# Nanobody binder against a stress responsive protein from Thalassospira

The target is a stress responsive protein from the bacterium Thalassospira; the chain used here may be only one domain of it. The binder is a nanobody, a single antibody domain that grips its target mainly through three loops, CDR1, CDR2 and CDR3. Numbering is sequential along each chain shown, not an antibody scheme.

Target sequence: MIRHIVLLQIPSYTDPAEVETMIRQLEQAALAVPGALAFCGGAKLPGSGLSQGFTHAVNIDFVDEAARDTYLAELDRDRVGGRLSEMTEGGLGGILIMNINIDNISAPQKGTVKKPQLRWE

Starting nanobody: EVQLAESGGGLVEPGGSLRLSCAASGRSFSDLEMGWGRQAPGKQRELVATITGRGKTNYVDSVKGRFTISRDNAKNTVYLQMNSLKPEDTAVYYCNAMSLGSGGGIAQSWGQGTQVTVSS

A model of the two together, with the target as the first chain:
């Protein structure tokens, strides 16, 4: 499994509706790809430090590299990279892309079968 | 593939002006983000100005208000108007073309460079 991570530097003067429309376009492109497993995207939470000027993120999980490459080919055909860079601070310099393998995701161990006792107030 | 050819460099006095031009060929010019980088002797190349296909510009702080990047998509040409030139602007100036590559990285092409010298 591949996690495709995109970070965006969007200027504060940008219309939030315009950003939302772009994120939905990325989502629609992902949903059209066989082997796209999950999509999420949005603005960073308030108060986040060490953001390096990045304001938004999009994450897409793919079953394999072939599914990710199909998605990227669709974006390239539709010239999405150019449209995305029109919205960012610094053009293409405002886009950070990272792909990682997530076949060995760690998860917390599930709790036991009984839940804690109910609390009454 | 993109090929880039710069022109318009030269010697100018402090406070003077120059206009650099860069002709692009090969790939569709309007799909490319264009830019200008510079490299002084013994220093790393720094990108100083960029312009998106639709004309959105960005500058580093050291050149804001003095340099203006522009493009003519009909002529496949990008320009850098440099005003109020300072000795510290002395460098080889390189045209840059950028696009999103097929692997999700940024594909870049650079020209051969044109010398700009600011000296009295």
């Amino acid at each position: 499994m591949i996690r495709h991570i995109v970070l965006l530097q969007i200027p504060s003067y940008t219309d939030p509706a315009e950003v939302e429309t772009m994120i939905r376009q990325l989502e629609q492109a992902a949903l059209a790809v066989p082997g796209a497993l999950a999509f999420c995207g949005g603005a960073k939470l308030p108060g986040s430090g060490l953001s390096q000027g990045f304001t938004h993120a999009v994450n897409i999980d793919f079953v394999d590299e072939a599914a990710r490459d199909t998605y990227l080919a669709e974006l390239d055909r539709d010239r999405v990279g150019g449209r995305l860079s029109e919205m960012t601070e610094g053009g293409l310099g405002g886009i950070l892309i990272m792909n990682i393998n997530i076949d060995n995701i760690s998860a917390p161990q599930k709790g036991t079968v009984k839940k804690p006792q109910l609390r009454w107030e | 593939e993109v090929q880039l050819a710069e022109s318009g460099g030269g010697l100018v006095e402090p406070g003077g002006s120059l206009r650099l031009s860069c002709a692009a060929s090969g790939r569709s010019f309007s799909d490319l983000e264009m830019g200008w980088g510079r490299q002084a002797p013994g220093k790393q190349r720094e990108l100083v100005a960029t312009i998106t296909g639709r004309g959105k510009t960005n500058y580093v702080d050291s050149v804001k208000g003095r340099f203006t990047i522009s493009r003519d998509n009909a002529k496949n040409t990008v320009y850098l108007q440099m005003n109020s030139l300072k000795p510290e602007d002395t460098a080889v100036y390189y045209c840059n073309a950028m696009s999103l590559g097929s692997g999700g990285g940024i594909a870049q092409s650079w020209g051969q460079g044109t010398q700009v010298t600011v000296s009295s």

The site combines helix and loop surface. The starting binder sets its CDR2 along the target's Glu86, Thr88 and Gly90, while CDR1 reaches the target's Arg79, Gly91 and Leu92. CDR3 leans on Leu92, with Ile106 as its main contact. The site therefore offers charge at Arg79 and Glu86, exposed backbone around Thr88 and Gly90, and a greasy patch at Leu92.

Every structure and every outcome below comes from computation; nothing has been measured at the bench. The starting design is the first running best, and each trial changes the running best of that moment.

## 1. N58Y

With N58Y, the predicted hold of the binder on the target is unchanged. Asn58, in CDR2, uses its side chain to hydrogen-bond the backbone of the target's Gly90, and rests against that residue. Tyr58 bonds the backbone of Thr88 instead and lies against Glu89 and Gly90, while the binder's Lys56 loses its packing against Glu86. The new contacts probably just offset the lost ones. The running best stays as it is.

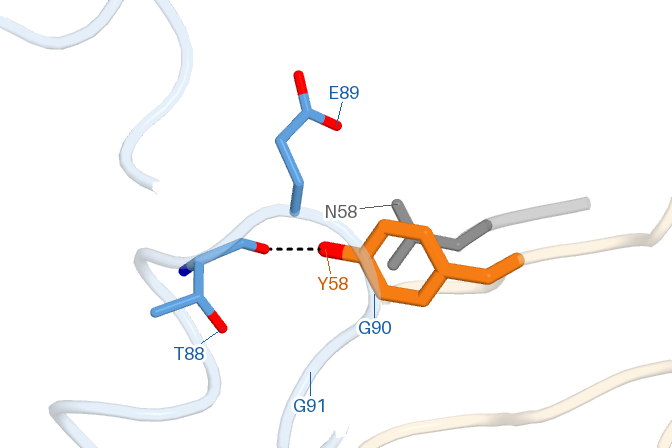
Close-up of N58Y, with the old side chain gray, the new one orange, and the target's Thr88, Glu89, Gly90 and Gly91 blue. Each close-up shows one of several predicted models, with close polar atoms joined by dashes; some don't hold up in repeat predictions, and the text doesn't count them.

## 2. D31E

D31E renders the binder, by prediction, no more or less sticky toward the target. Asp31 sits in CDR1 and forms a salt bridge with the target's Arg79. Glu31 carries the same negative charge on a slightly longer side chain and keeps both the salt bridge and the packing, which likely explains the tie. The running best is kept.

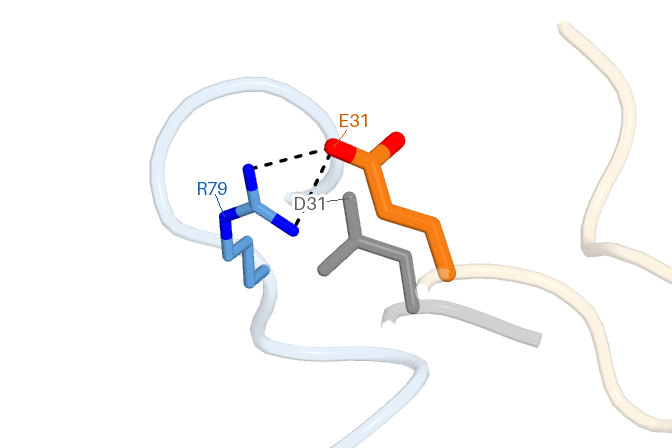
Close-up of D31E beside the target's Arg79.

## 3. T50A + L100A

With T50A and L100A in place, the target is engaged worse than by the running best, according to the model. Thr50, in CDR2, only grazes the target's Gly90. Leu100, in CDR3, lightly meets Asp76, Gly81, Leu92 and Ile97. Neither alanine is placed reliably, so its contacts cannot be read. Alanine's smaller size may leave the greasy patch less well covered, but the pair does not show which substitution costs more. Neither is carried forward.

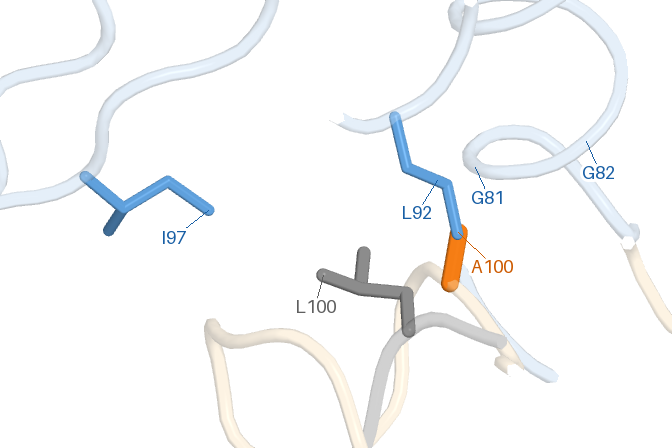
Close-up of L100A, with the target's Gly81, Gly82, Leu92 and Ile97.

## 4. D31N + K56M + S99K

With D31N, K56M and S99K together, the hold on the target is predicted to stay about the same. Asn31 still touches the target's Arg79 but has no charge for the salt bridge. Lys56, in CDR2, bonds the backbone of Glu86 and Thr88 through its side chain; Met56 keeps only the packing against Glu86. In CDR3, Ser99 merely brushes Leu92, whereas Lys99 forms a salt bridge with Asp76. The gained charge pair may compensate for the lost polar contacts, though the trio cannot prove it. The running best does not change.

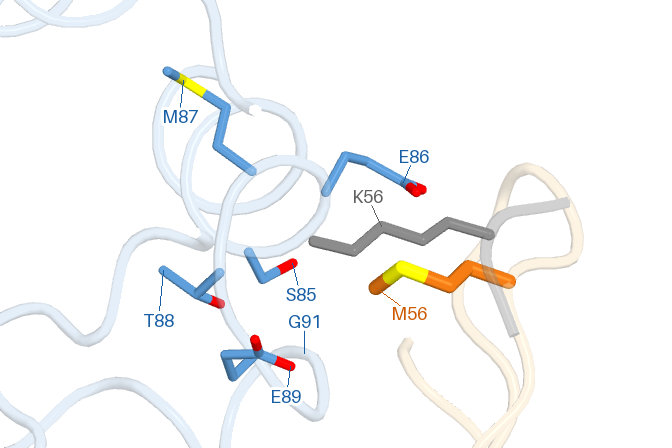
Close-up of K56M, with the target's Ser85, Glu86, Met87, Thr88, Glu89 and Gly91.

## 5. D31W + G53N

D31W and G53N render the binder less sticky toward the target, as computed. Asp31 gives up its salt bridge with the target's Arg79, since tryptophan has no negative charge. Gly53, in CDR2, hydrogen-bonds Glu86 through its own backbone, and asparagine adds a side chain at that spot. Neither new residue has a dependable modelled position. The lost charge is a plausible cause, but the two effects are not separated. The pair is dropped.

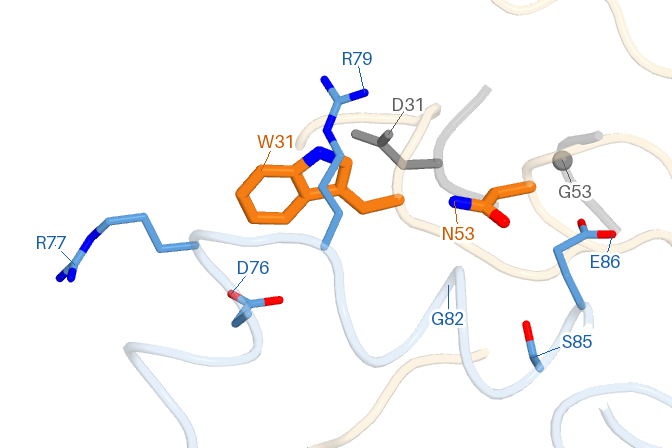
Close-up of D31W and G53N, with the target's Asp76, Arg77, Arg79, Gly82, Ser85 and Glu86.

## 6. R54F + I106W

With R54F and I106W in place, the target is predicted to be engaged worse than by the running best. Arg54, in CDR2, contacts the target's Glu86 through a backbone hydrogen bond and by packing. Ile106, in CDR3, lies against Leu92. Both replacements are bulky aromatics, and the model is unsure where either goes. Their size may be the difficulty, but which one matters stays open. The running best remains.

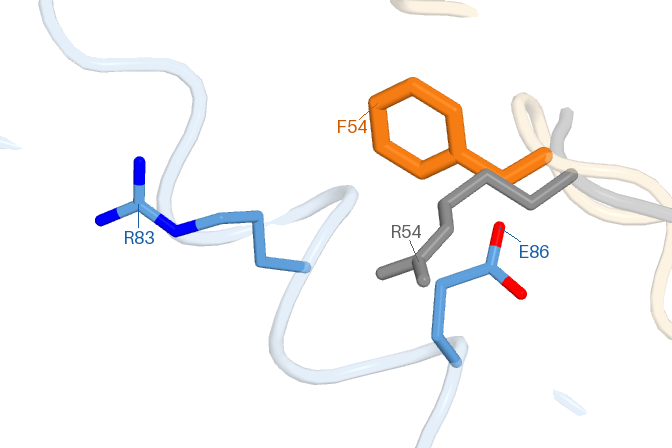
Close-up of R54F, with the target's Arg83 and Glu86.

## 7. L100R

With L100R, the hold of the binder on the target loosens in the prediction. This substitution tests position 100 alone. Leu100 has light contacts with the target's Asp76, Gly81, Leu92 and Ile97; Arg100 has no trustworthy placement. A charged side chain probably suits the greasy surface of Leu92 and Ile97 poorly, even with the acidic Asp76 close by. Leucine stays.

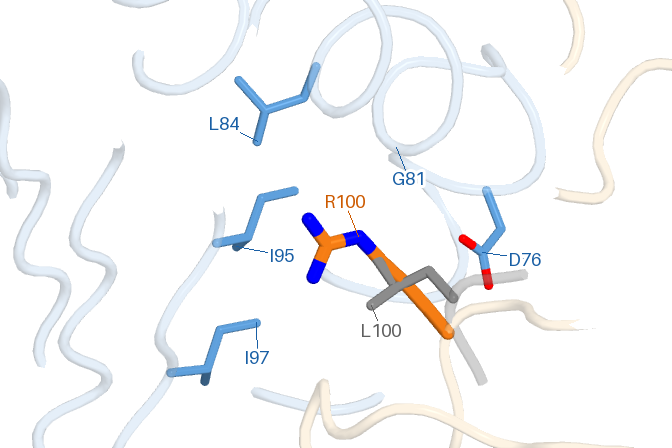
Close-up of L100R, with the target's Asp76, Gly81, Leu84, Ile95 and Ile97.

## 8. G53H

G53H renders the binder less sticky toward the target, the model suggests. Here position 53 changes alone. Gly53 offers its backbone to the target's Glu86 and has no side chain to accommodate. His53 is not confidently positioned, so the fate of that bond is unclear. The added bulk is a likely reason for the setback. Glycine is retained.

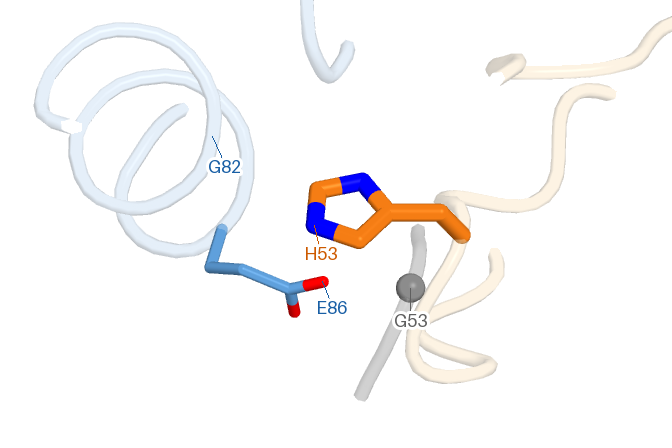
Close-up of G53H, with the target's Gly82 and Glu86.

## 9. S99R

With S99R in place, the target is predicted to be engaged better than by the running best. Ser99, in CDR3, makes only glancing contact with the target's Leu92. Arg99 forms a salt bridge with Asp76, as lysine does in trial 4, but here nothing else is altered. The pairing of opposite charges probably accounts for the gain. S99R is carried forward in the new running best.

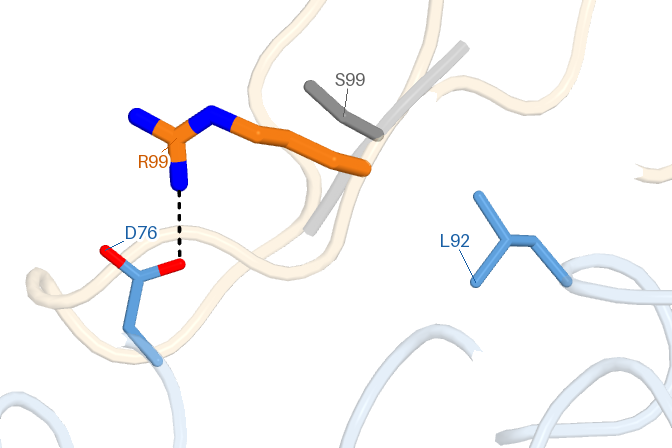
Close-up of S99R, with the target's Asp76 and Leu92.

## 10. R54L + S102R

With R54L and S102R, the predicted hold on the target is unchanged. Leu54 keeps both the backbone hydrogen bond to the target's Glu86 and the packing against it. In CDR3, Arg102 touches Asp69 and Leu72 as lightly as Ser102 does, while the binder's Leu100 loses its packing on Leu92. The bond at position 54 comes from the backbone, so it probably does not need arginine's charge. Neither substitution is adopted.

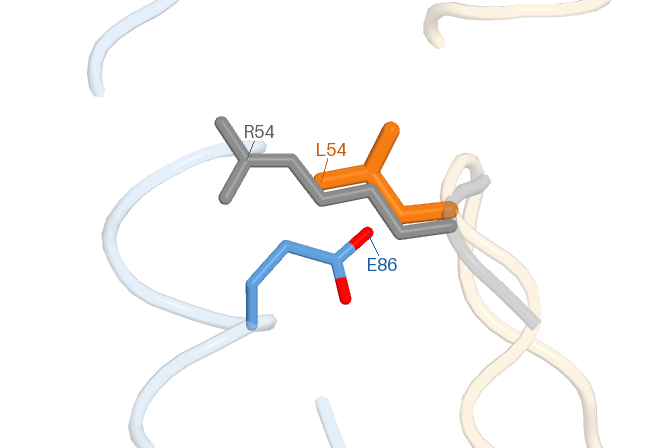
Close-up of R54L beside the target's Glu86.

## 11. R54L + K56R + L100I

R54L, K56R and L100I together render the binder stickier toward the target, by computation. Leu54 again keeps its contacts with the target's Glu86. Arg56 keeps the side-chain bonds to the backbone of Ser85, Glu86 and Thr88, though not the packing on Glu86. Ile100 lies against Leu92 and Ile97, where Leu100 meets Gly81 and Leu92. Ile100's added contact with another greasy residue may help, but the trio does not apportion the credit. All three join the running best.

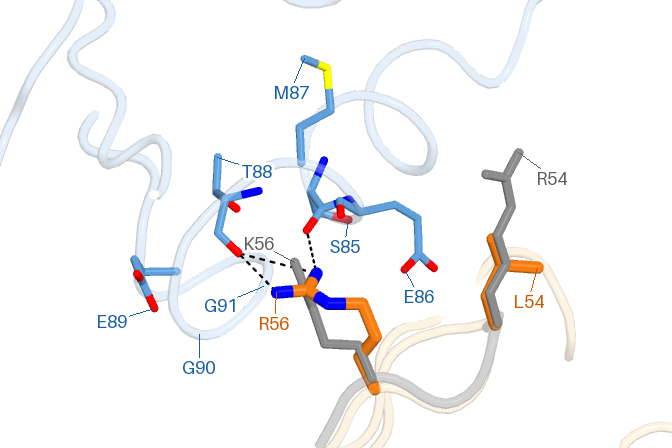
Close-up of K56R and R54L, with the target's Ser85, Glu86, Met87, Thr88, Glu89, Gly90 and Gly91.

## 12. M98L

With M98L in place, the target is engaged worse than by the running best, in the model's estimate. Met98 sits at the start of CDR3 and has slight contact with the target's Leu92. Leu98 is also greasy and touches the same residue just as slightly, so the listed contacts do not explain the loss. Methionine stays.

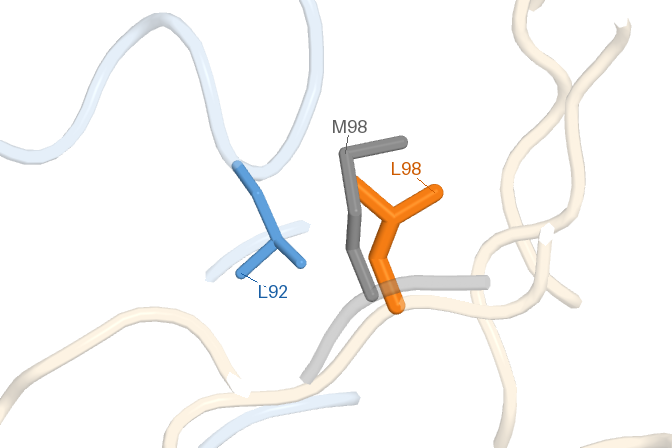
Close-up of M98L beside the target's Leu92.

## 13. S28T + L54I + I106D

With S28T, L54I and I106D, the hold on the target is predicted to loosen greatly. Thr28, in CDR1, grazes the target's Arg79 as Ser28 does, and Ile54 keeps Leu54's contacts with Glu86. Asp106, however, loses the packing that Ile106 has on Leu92. A new backbone hydrogen bond from the binder's Gly103 to Arg68 does not rescue the design. A charged acid is probably a poor match for greasy Leu92, although the three changes are not tested apart. None is kept.

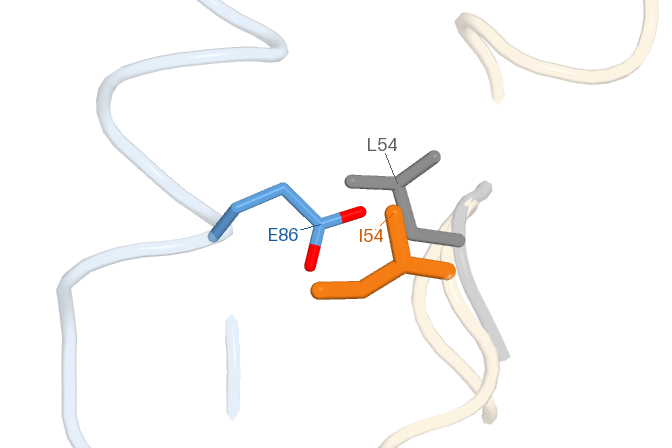
Close-up of L54I beside the target's Glu86.

## 14. D31L + E33D + T52N

D31L, E33D and T52N render the binder far less sticky toward the target, as modelled. Asp31 holds Arg79 by a salt bridge. Glu33, also in CDR1, bonds the backbone of the target's Leu92 and packs against Gly91 and Leu92. Thr52, in CDR2, hydrogen-bonds Glu86. None of the three replacements is placed with confidence. Leucine's lack of charge opposite Arg79 may contribute, but the blame cannot be divided. The running best stands.

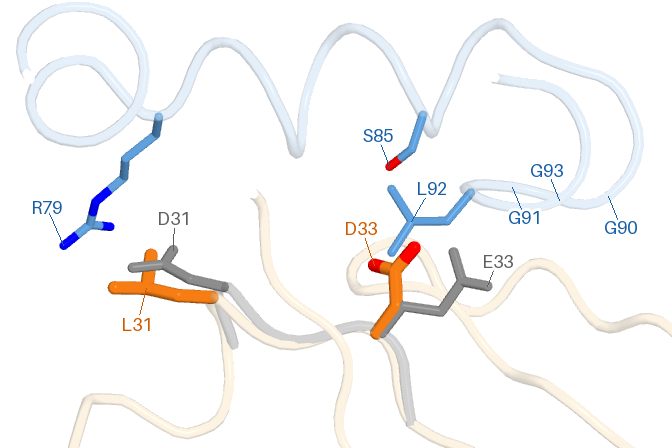
Close-up of E33D and D31L, the variant laid onto the earlier design's pose, with the target's Arg79, Ser85, Gly90, Gly91, Leu92 and Gly93.

## 15. S102G

With S102G in place, the target is predicted to be engaged better than by the running best. Ser102 has only slight contact with the target's Leu72, and Gly102 has no lasting contact at all. The gains lie nearby in CDR3: the backbone of Gly104 now hydrogen-bonds Asn99, and Ile100 packs against Gly81, though no longer against Ile97. The smaller residue may give the loop room to settle. S102G enters the running best.

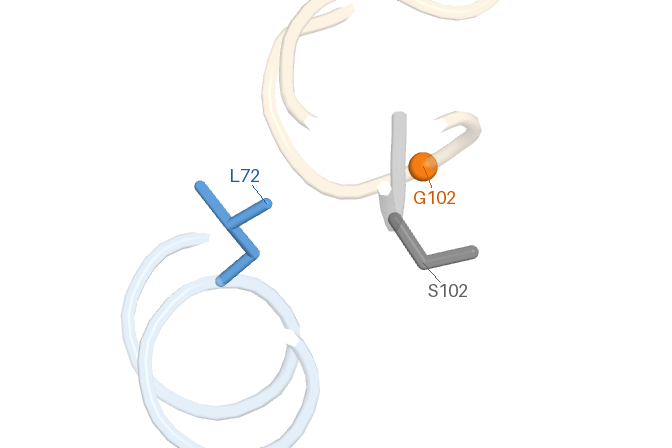
Close-up of S102G beside the target's Leu72.

## 16. L54D + R99P + G104F

With L54D, R99P and G104F, the hold on the target loosens greatly in the prediction. Leu54 contacts Glu86, Arg99 forms a salt bridge with Asp76, and Gly104 uses its backbone to bond Asn99. All three replacements lack a reliable position. Proline cannot supply the positive charge that pairs with Asp76, which is one likely cost among several. The trio is set aside.

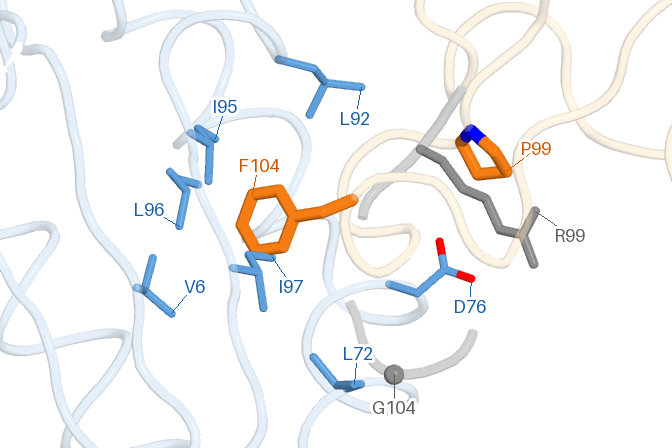
Close-up of G104F and R99P, the variant laid onto the earlier design's pose, with the target's Val6, Leu72, Asp76, Leu92, Ile95, Leu96 and Ile97.

## 17. R56Y

R56Y renders the binder far less sticky toward the target, according to the computation. In the running best, Arg56 reaches the backbone of the target's Ser85, Glu86 and Thr88 with its side chain, and both packs against Glu86 and forms a salt bridge with it. Tyr56 has no dependable pose, and without a positive charge it cannot replace that salt bridge. As the only change, it points to position 56 itself. Arginine stays.

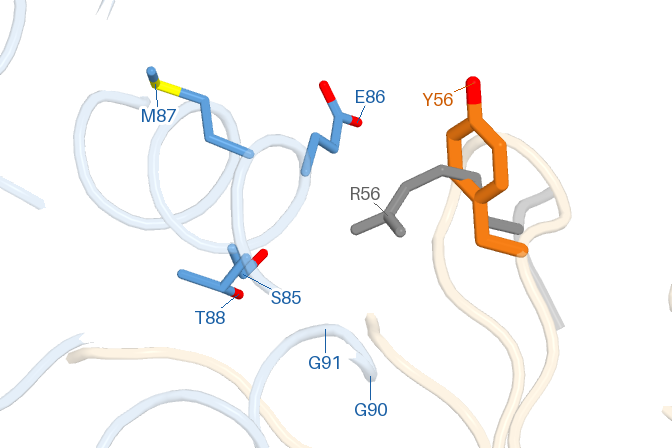
Close-up of R56Y, with the target's Ser85, Glu86, Met87, Thr88, Gly90 and Gly91.

## 18. E33D + T57A

With E33D and T57A in place, the target is predicted to be engaged better than by the running best. Asp33 keeps the side-chain bond to the backbone of the target's Leu92 and adds one to Ser85; it packs on Leu92 but no longer on Gly91. Position 57, in CDR2, has no steady contact before or after. Elsewhere in the binder, Met98 gains packing on Gly93, Ile100 on Leu75 and Ile106 on Leu92. The shorter acid may fit this spot more closely, though the pair does not isolate it. Both substitutions are carried forward.

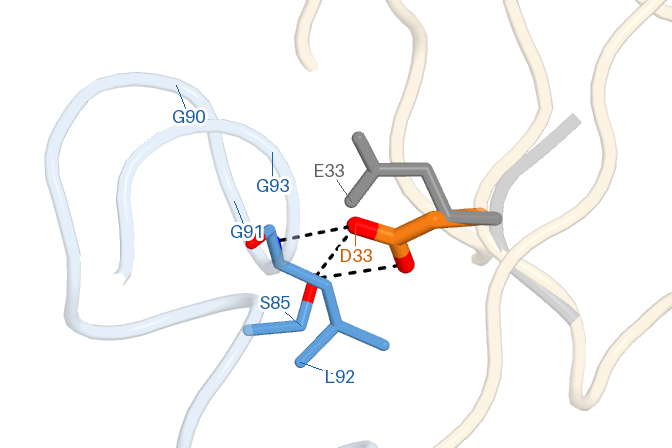
Close-up of E33D, with the target's Ser85, Gly90, Gly91, Leu92 and Gly93.

## The overall best

The running best after trial 18 is the overall best, predicted to bind far better than the start. It combines E33D, R54L, K56R, T57A, S99R, L100I and S102G. Confidence in its modelled interface is moderate. In that model Asp76 pairs with the binder's Arg27, and the Arg99 salt bridge is no longer among the steady contacts.

Final design: EVQLAESGGGLVEPGGSLRLSCAASGRSFSDLDMGWGRQAPGKQRELVATITGLGRANYVDSVKGRFTISRDNAKNTVYLQMNSLKPEDTAVYYCNAMRIGGGGGIAQSWGQGTQVTVSS

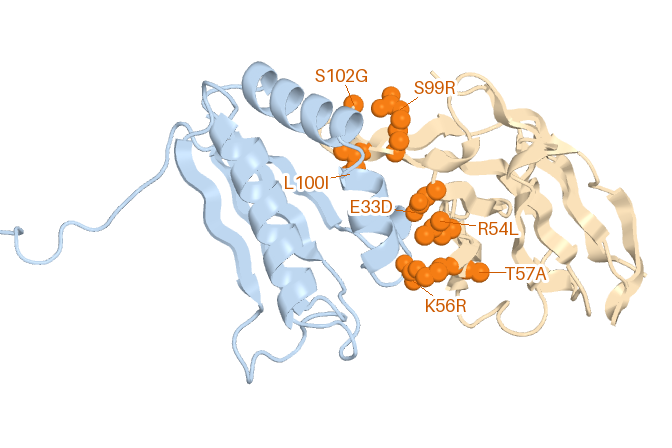
The whole final complex, with the target pale blue, the binder pale orange, and the side chains that differ from the start shown as orange spheres.

## What this target wants from a binder

The predictions favor a CDR2 that follows the target from Ser85 to Gly90. Position 56 wants a long, positively charged side chain; tyrosine there is costly on its own. Position 53 favors glycine, since histidine alone weakens the design. Position 54 accepts leucine or arginine, because its bond to Glu86 comes from the backbone. Asparagine and tyrosine serve about equally at 58.

In CDR1, an acid at 31 suits Arg79, and glutamate matches aspartate. Tryptophan and leucine appear there only in losing combinations, so their own cost is uncertain. An acid also suits 33, where aspartate features in one gain and one large loss, each time in company.

CDR3 should cover Leu92 and its greasy neighbours. Leucine or isoleucine suits 100, and arginine does not. Methionine is preferred over leucine at 98, for reasons the contacts leave unclear. Isoleucine at 106 looks valuable, though its replacements are never tested alone. Arginine at 99 helps when introduced by itself, probably by answering Asp76, and glycine at 102 helps as well. What to avoid, on these predictions, is charge against the greasy patch, bulk at position 53, and the loss of positive charge at 56.